The target was a DUF721 domain-containing protein from Gammaproteobacteria.

Target sequence: MSIIRLDKLLKSPSSSRLEEIIQRARRHQDLTELIKSSLDKDLAEAVVSVSVQKDELVVVASSSAWAARLRFEADSLLRAARAQIADVARCQVRVARQGPGD

Starting nanobody, numbered sequentially along the chain: QVQLQESGGGLVQAGGSLRLSCVASGRTSGLKAMVWFRQAPGKERKFVAAISDEATPYAESVKGRFTISRDNAKNTVHLQMNSLKPEDTAVYYCHSYDEDTGVNYWGKGTQVTVSS

Modelled complex:
């Protein structure tokens, strides 16, 4: 999902900007569900969220080990994402957790 | 700069066991997960197992037969391979992605050959 400043969403009064923000959030959730549905169950459970920043698919994993596993799937993740967002060119996997020892 | 060095490969008969080791040296602070991959002749490199503080994912083909473990005091990761099959024949690579720098590190690999 592209990150857009609130003031750049204006085409008309403030309610129009809010609607665009809501639409981006819904597309983010739809993309996460799309990506998770393309994976085996244990991989899908390791995906915390998925977003697009410019042309980069960003997949957030639940742990460093699952991130390592998901990085091996980068081409498959990109192919699945392109069903919804044709412009995605790269995949980055990040780790969400800041737990003890991680 | 990180160096990964595998050891423990060899020739073993089907049903046998081997224990692989990978020692990491250098600036290892960003190496939160350690990974084993394998590459059979003429095939693409495939994921085998990974370990971090929170999880130990395995490839489906090795679950129940292989166990990954680590000794943080020695910066060493092990892969215990039991009930070996001829299809486990491959070069096994130790790998890590440095989450601080974005750099991938690979060892040179260790050959495992399982004869029928």
């Amino acid at each position: 999902m592209s990150i857009i400043r609130l003031d750049k969403l204006l085409k008309s009064p403030s309610s129009s900007r809010l609607e665009e923000i809501i639409q981006r959030a819904r597309r983010h959730q739809d993309l996460t569900e799309l990506i998770k549905s393309s994976l085996d169950k244990d991989l899908a459970e390791a995906v915390v969220s998925v977003s697009v920043q410019k042309d980069e698919l960003v997949v957030v994993a639940s742990s460093s080990a699952w991130a390592a596993r998901l990085r091996f799937e980068a081409d498959s993740l990109l192919r699945a994402a392109r069903a919804q967002i044709a412009d995605v060119a790269r995949c980055q996997v990040r780790v969400a957790r800041q737990g003890p020892g991680d | 700069q990180v160096q990964l060095q595998e050891s423990g490969g060899g020739l073993v008969q089907a049903g046998g066991s081997l224990r692989l080791s990978c020692v990491a040296s250098g600036r290892t602070s960003g190496l939160k997960a350690m990974v084993w991959f394998r590459q059979a002749p003429g095939k693409e490199r495939k994921f085998v197992a990974a370990i971090s503080d929170e999880a130990t994912p395995y490839a489906e083909s090795v679950k129940g037969r292989f166990t990954i473990s680590r000794d943080n005091a020695k910066n060493t990761v092990h892969l215990q391979m039991n009930s070996l099959k001829p299809e486990d024949t491959a070069v096994y690579y130790c790998h890590s992605y440095d989450e601080d720098t974005g750099v991938n590190y690979w060892g040179k690999g260790t050959q495992v050959t399982v004869s029928s």

All structures and binding changes here came from computational prediction, not measurement.

## Step 1: CDR2

The predicted verdict on D53E and P57W was reduced binding. The binder's P57 had rested against the target's A65 and W66. The nanobody now docked differently, with W57 hydrogen-bonding to target S14 and lying against R17, L18 and I21. Position 53 made no lasting contact either way, so the bulky indole may have been a poor fit for the original site.

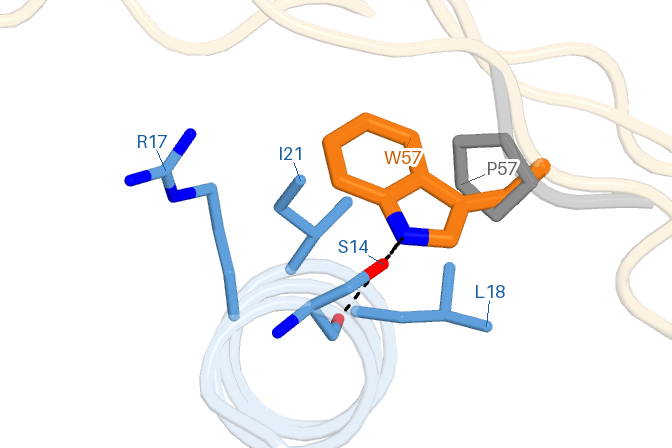
P57W near target S14, R17, L18 and I21, with the old binder overlaid on the new pose (old side chain gray, new orange, target blue). These views use one predicted model apiece and draw its polar contacts as dashes; a bond that most other predictions lack is treated as absent in the text.

## Step 2: All three loops

After A33D, S52D, E54V and Y97F, the modelled interface was plausibly less stable. D52 extended serine's hydrogen bond with the target's A65 backbone into a network including S63 and S64. D33 still touched target S64, and V54 only grazed S63. However, F97 lost tyrosine's contact with target R71, and the binder's E99 lost its hydrogen bond to S64, perhaps outweighing the gains.

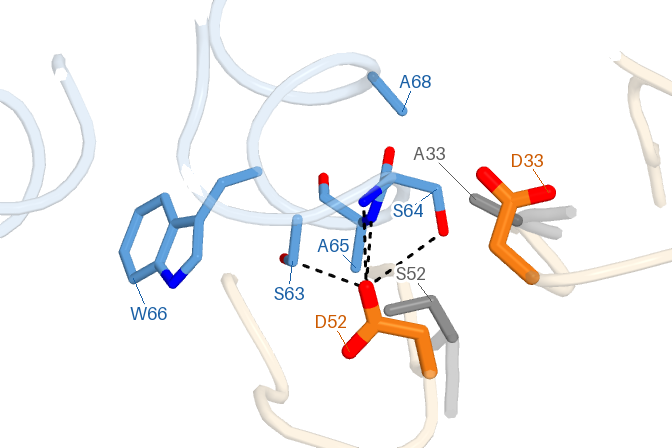
S52D and A33D beside target S63, S64, A65, W66 and A68.

## Step 3: CDR2

Given A50P, S52Y and D53N, predicted binding dropped sharply. No reliable pose emerged. The binder's small A50 and S52 had both sat against target A65, where proline's rigidity or tyrosine's bulk may have been hard to accommodate.

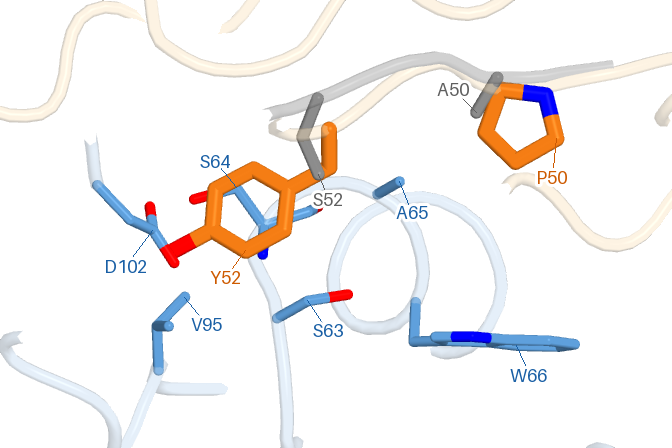
S52Y and A50P overlaid on the earlier pose, near target S63, S64, A65 and W66.

## Step 4: Acidic side chains

The computed verdict on K32E, S52D and D100V was improved binding, and this variant became the parent sequence. K32 had only brushed target S64, whereas E32 packed against it and formed a salt bridge with the target's R97. D52 again bonded to target S63, S64 and A65, its carboxylate suiting the exposed backbone NH groups typical of a helix start.

V100 made no lasting contact, while the binder's E99 traded its bond to target S64 for a salt bridge with R71 and packing against V95. Since S52D had also appeared in step 2, it did not guarantee a gain.

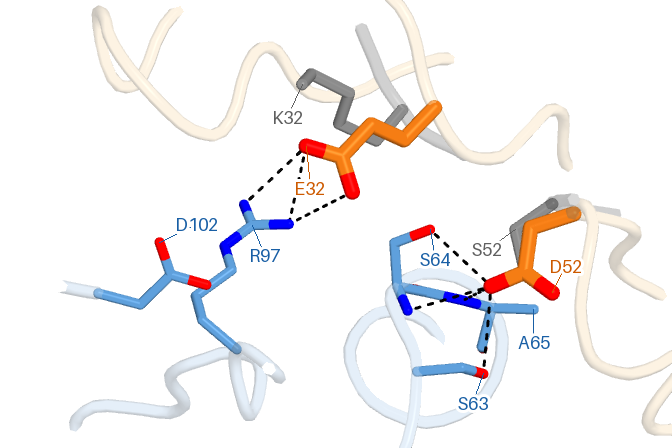
S52D and K32E beside target S63, S64, A65 and R97.

## Step 5: CDR2 and CDR3

With A50W and E99M, the predicted interface was plausibly far less stable. The complex had no dependable pose. Tryptophan probably crowded the space beside target A65, and methionine could not keep glutamate's salt bridge to target R71. Either could have been responsible.

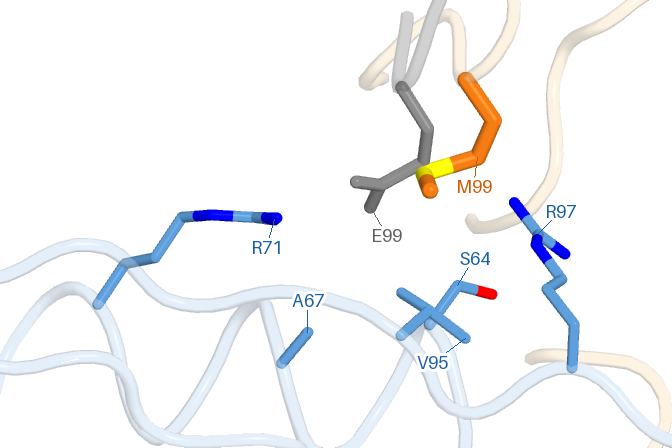
E99M overlaid on the earlier pose, near target S64, A67, R71, V95 and R97.

## Step 6: Across the loops

Given S29D, E54V, Y97R and N104Q, expected binding rose, and all four edits entered the parent sequence. D29 and Q104 made no steady contact, and V54 loosened the contact with target S63. The binder's R97 lay against target R71 as tyrosine had, despite their like charges.

The binder's E32 now paired with R71, while E99 lost both R71 and V95. In the framework, K46 replaced F37 against target F72, and F47 reached A68. These exchanges did not clearly explain the gain.

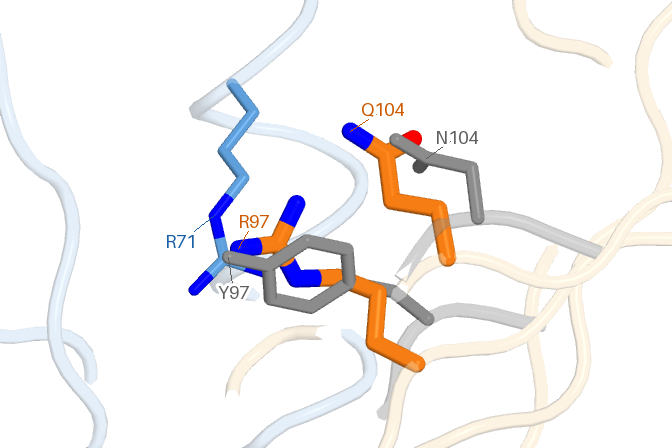
Y97R and N104Q, shown with target R71.

## Step 7: CDR3

The modelled verdict on G102E and V103R was essentially unchanged binding, so the parent sequence stayed. Neither position held on to the target before or after. The binder's E32 lost its salt bridge to target R71 at no evident cost.

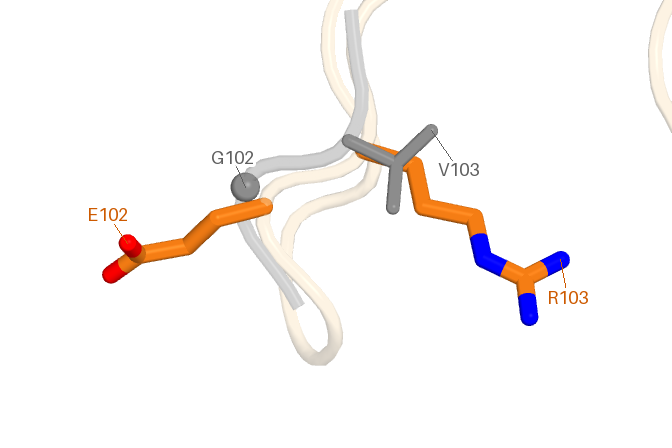
G102E and V103R, with no target residue close enough to draw.

## Step 8: CDR1 and CDR2

After E32V, A50I and P57F, the computed interface was plausibly much less stable. No trustworthy pose remained. Valine removed the charge that had paired with target R71. The other edits added bulk where A50 had met target A65 and P57 had fitted against A65, W66 and R69, suggesting crowding.

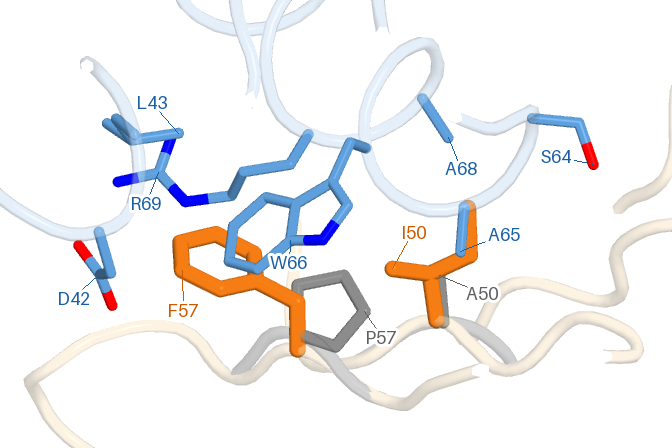
P57F and A50I overlaid on the earlier pose, near target residues including A65, W66, A68 and R69.

## Step 9: Positions 33 and 52

Given A33V and D52Y, predicted binding fell steeply. V33 still touched target S64 and A65 but lacked alanine's backbone hydrogen bond to S64. Y52 kept contact with A65 while losing aspartate's entire hydrogen-bond network, a likely cause of the decline. The binder's E32 and A55 also lost their contacts, although E99 regained target R71.

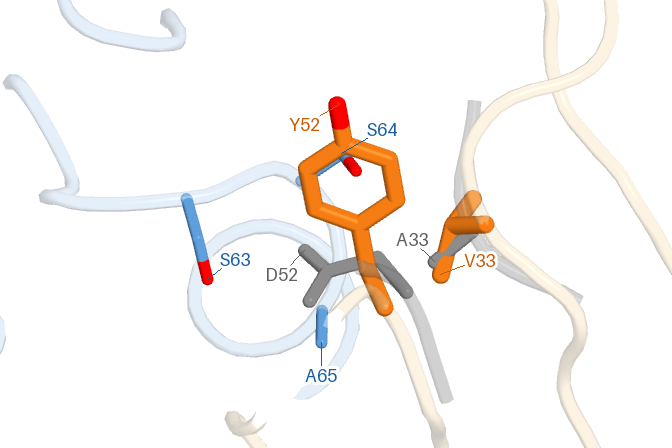
D52Y and A33V beside target S63, S64 and A65.

## Step 10: CDR1 and CDR2

The predicted verdict on E32I, A33G and D52S was greatly reduced binding. The nanobody could not be placed with confidence. Together, the edits removed the charge facing target R71, a methyl group beside S64 and A65, and the carboxylate bonded to S63–A65. Serine had served at 52 originally, so the combination may have mattered.

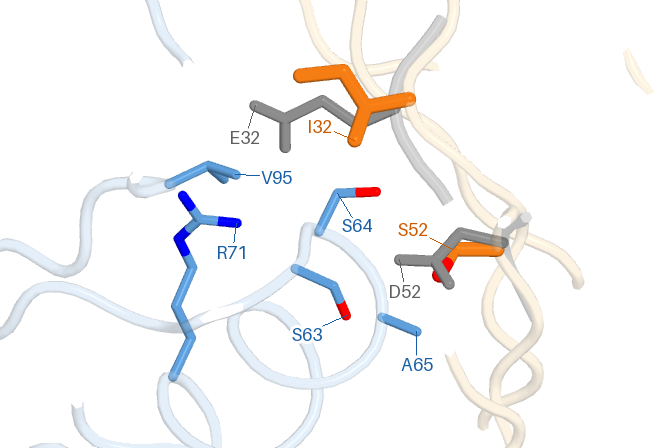
D52S and E32I overlaid on the earlier pose, near target S63, S64, A65, R71 and V95.

## Step 11: CDR1 and CDR3

With M34F and V103R, the modelled interface was plausibly more stable, and both joined the parent sequence. Neither residue touched the target consistently. The binder's E99 recovered target R71 and V95, E32 switched from R71 to the target's R97, and A33 lost its backbone bond to S64. F34 may have repositioned the loops indirectly, but it was never tested alone.

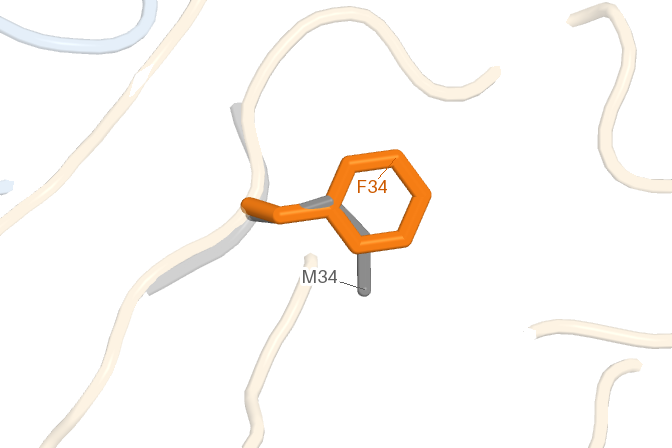
M34F, with no target residue close enough to draw.

## Step 12: Positions 33, 97 and 99

Given A33P, R97L and E99Q, expected binding dropped. P33 preserved the packing against target S64 and A65, but L97 no longer reached R71. Neutral Q99 gave up target R71 and V95 and merely skimmed S64. New contacts from the binder's F37 and Y58 apparently could not make up for losing R71.

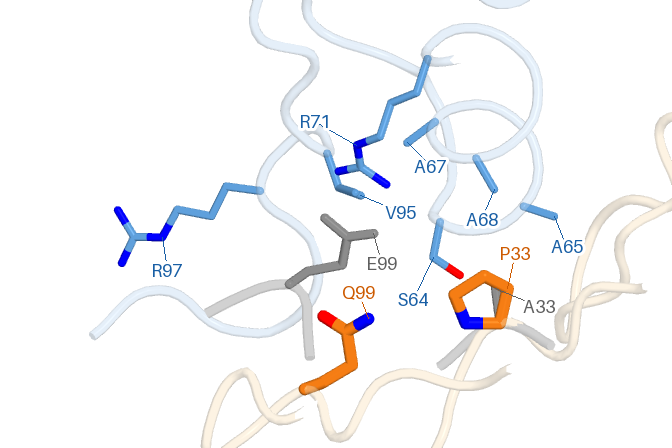
A33P and E99Q near target S64, A65, R71, V95 and R97.

## Step 13: CDR1 and CDR3

The computed verdict on E32K, R97Y, E99D and V100A was much weaker binding. K32 lost glutamate's hydrogen bond to target S64 and its salt bridge to the target's R97, which a lysine would tend to repel. Y97 and D99 both still engaged target R71, though the shorter D99 bonded to S64 and missed V95. A100 made no steady contact. The charge reversal at 32 was a likely contributor.

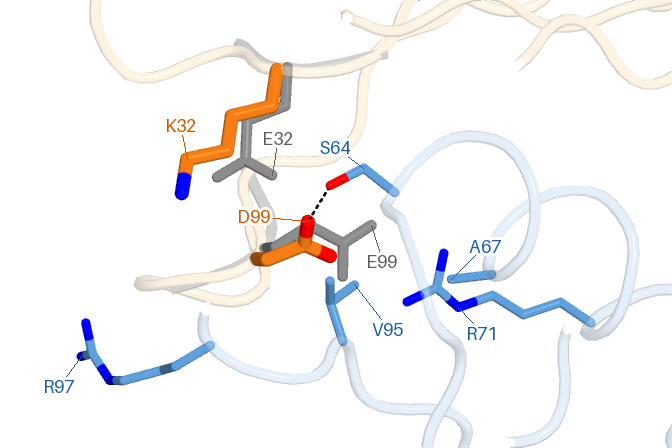
E99D and E32K near target S64, A67, R71, V95 and R97.

## Step 14: CDR2 and CDR3

After A50P, A55M, R97F and E99R, the predicted interface was plausibly far less stable. Again, no credible pose formed. The edits replaced two alanines lying against target A65 and W66, along with both residues engaging R71. R99 in particular turned an attraction to that arginine into a potential repulsion.

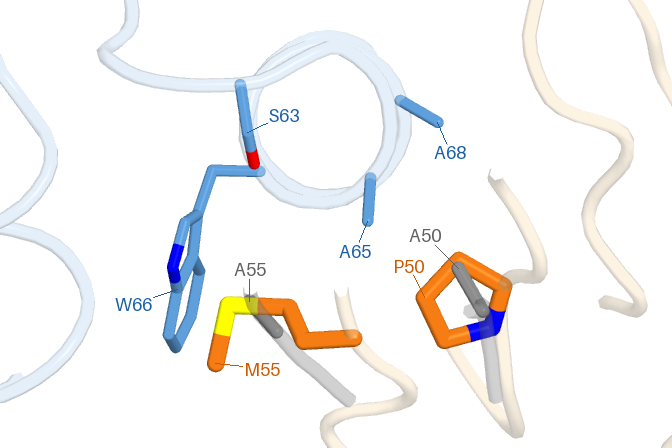
A55M and A50P with target S63, A65, W66 and A68.

## Step 15: Positions 32, 33 and 99

Given E32R, A33V and E99D, modelled binding declined. V33 retained the contacts with target S64 and A65. R32, however, lost hold of S64 and the target's R97, while D99 fell short of R71 and V95. Both charge and reach seemed to matter.

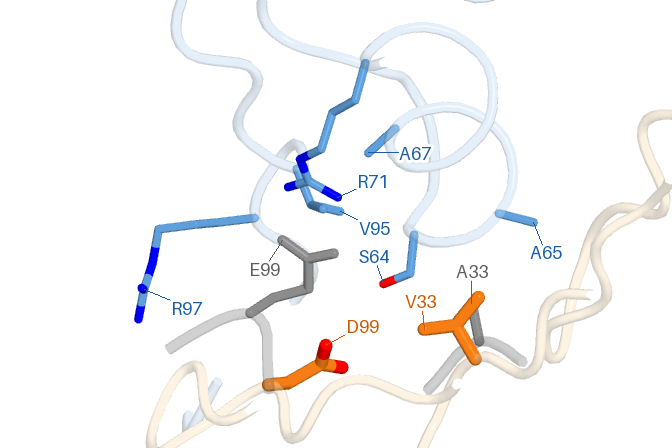
E99D and A33V near target S64, A65, R71, V95 and R97.

## Step 16: All three loops

The predicted verdict on E32P, A55P and R97K was strongly reduced binding. P32 still touched target S64 but lost the hydrogen bond to it and the salt bridge to the target's R97. P55 exchanged packing on target W66 for a backbone hydrogen bond, and K97 met R71 much as arginine had. The missing carboxylate, or the two rigid prolines, may have explained the loss.

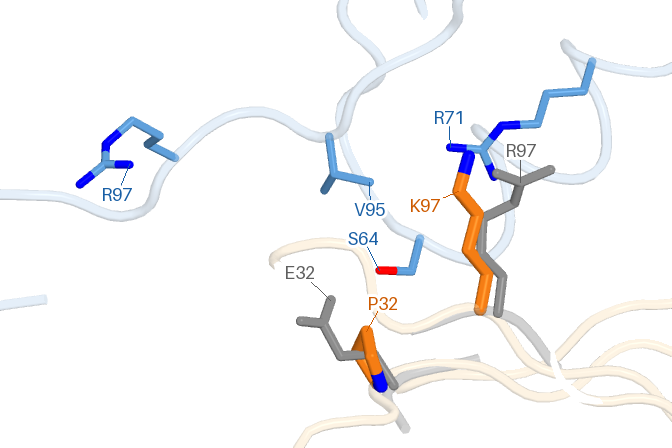
E32P and R97K near target S64, R71, V95 and R97.

## The resulting design

The best design came from step 11 and carried S29D, K32E, M34F, S52D, E54V, Y97R, D100V, V103R and N104Q. It had a confidently modelled interface and was predicted to bind far better than the starting nanobody.

Final sequence: QVQLQESGGGLVQAGGSLRLSCVASGRTDGLEAFVWFRQAPGKERKFVAAIDDVATPYAESVKGRFTISRDNAKNTVHLQMNSLKPEDTAVYYCHSRDEVTGRQYWGKGTQVTVSS

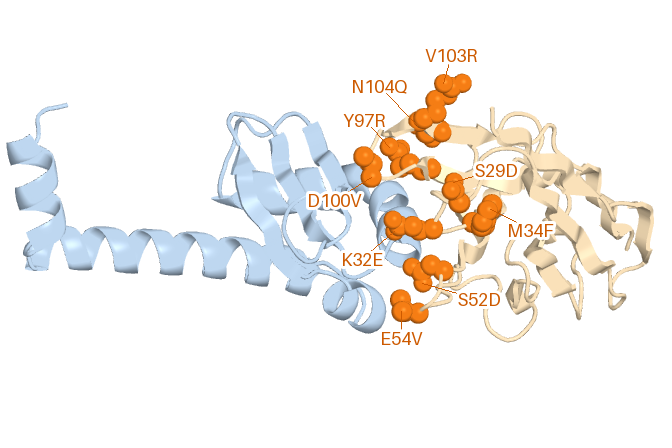
The final complex, with the target pale blue, the binder pale orange and the changed side chains as orange spheres.

## What this target wants

The predictions favored three acidic binder residues: D52 to hydrogen-bond with target S63–A65, E32 to engage S64 and the target's R97, and E99 to reach R71 and V95. They also favored compact side chains at A33, A50, A55 and P57, against the target's S64–W66 stretch. At binder position 97, arginine or tyrosine could lie against target R71, whereas leucine and phenylalanine lost that contact where a pose formed. The framework completed the interface, with K46 and F47 on target F72, F47 also on A68 and R69, and K63 paired with D42.

The predictions argued against replacing alanine at 50, adding bulky aromatics at 52 or 57, removing or reversing the charge at 32 or 99, and shortening E99. Because edits always came in groups, these preferences were inferred from recurring patterns rather than isolated effects.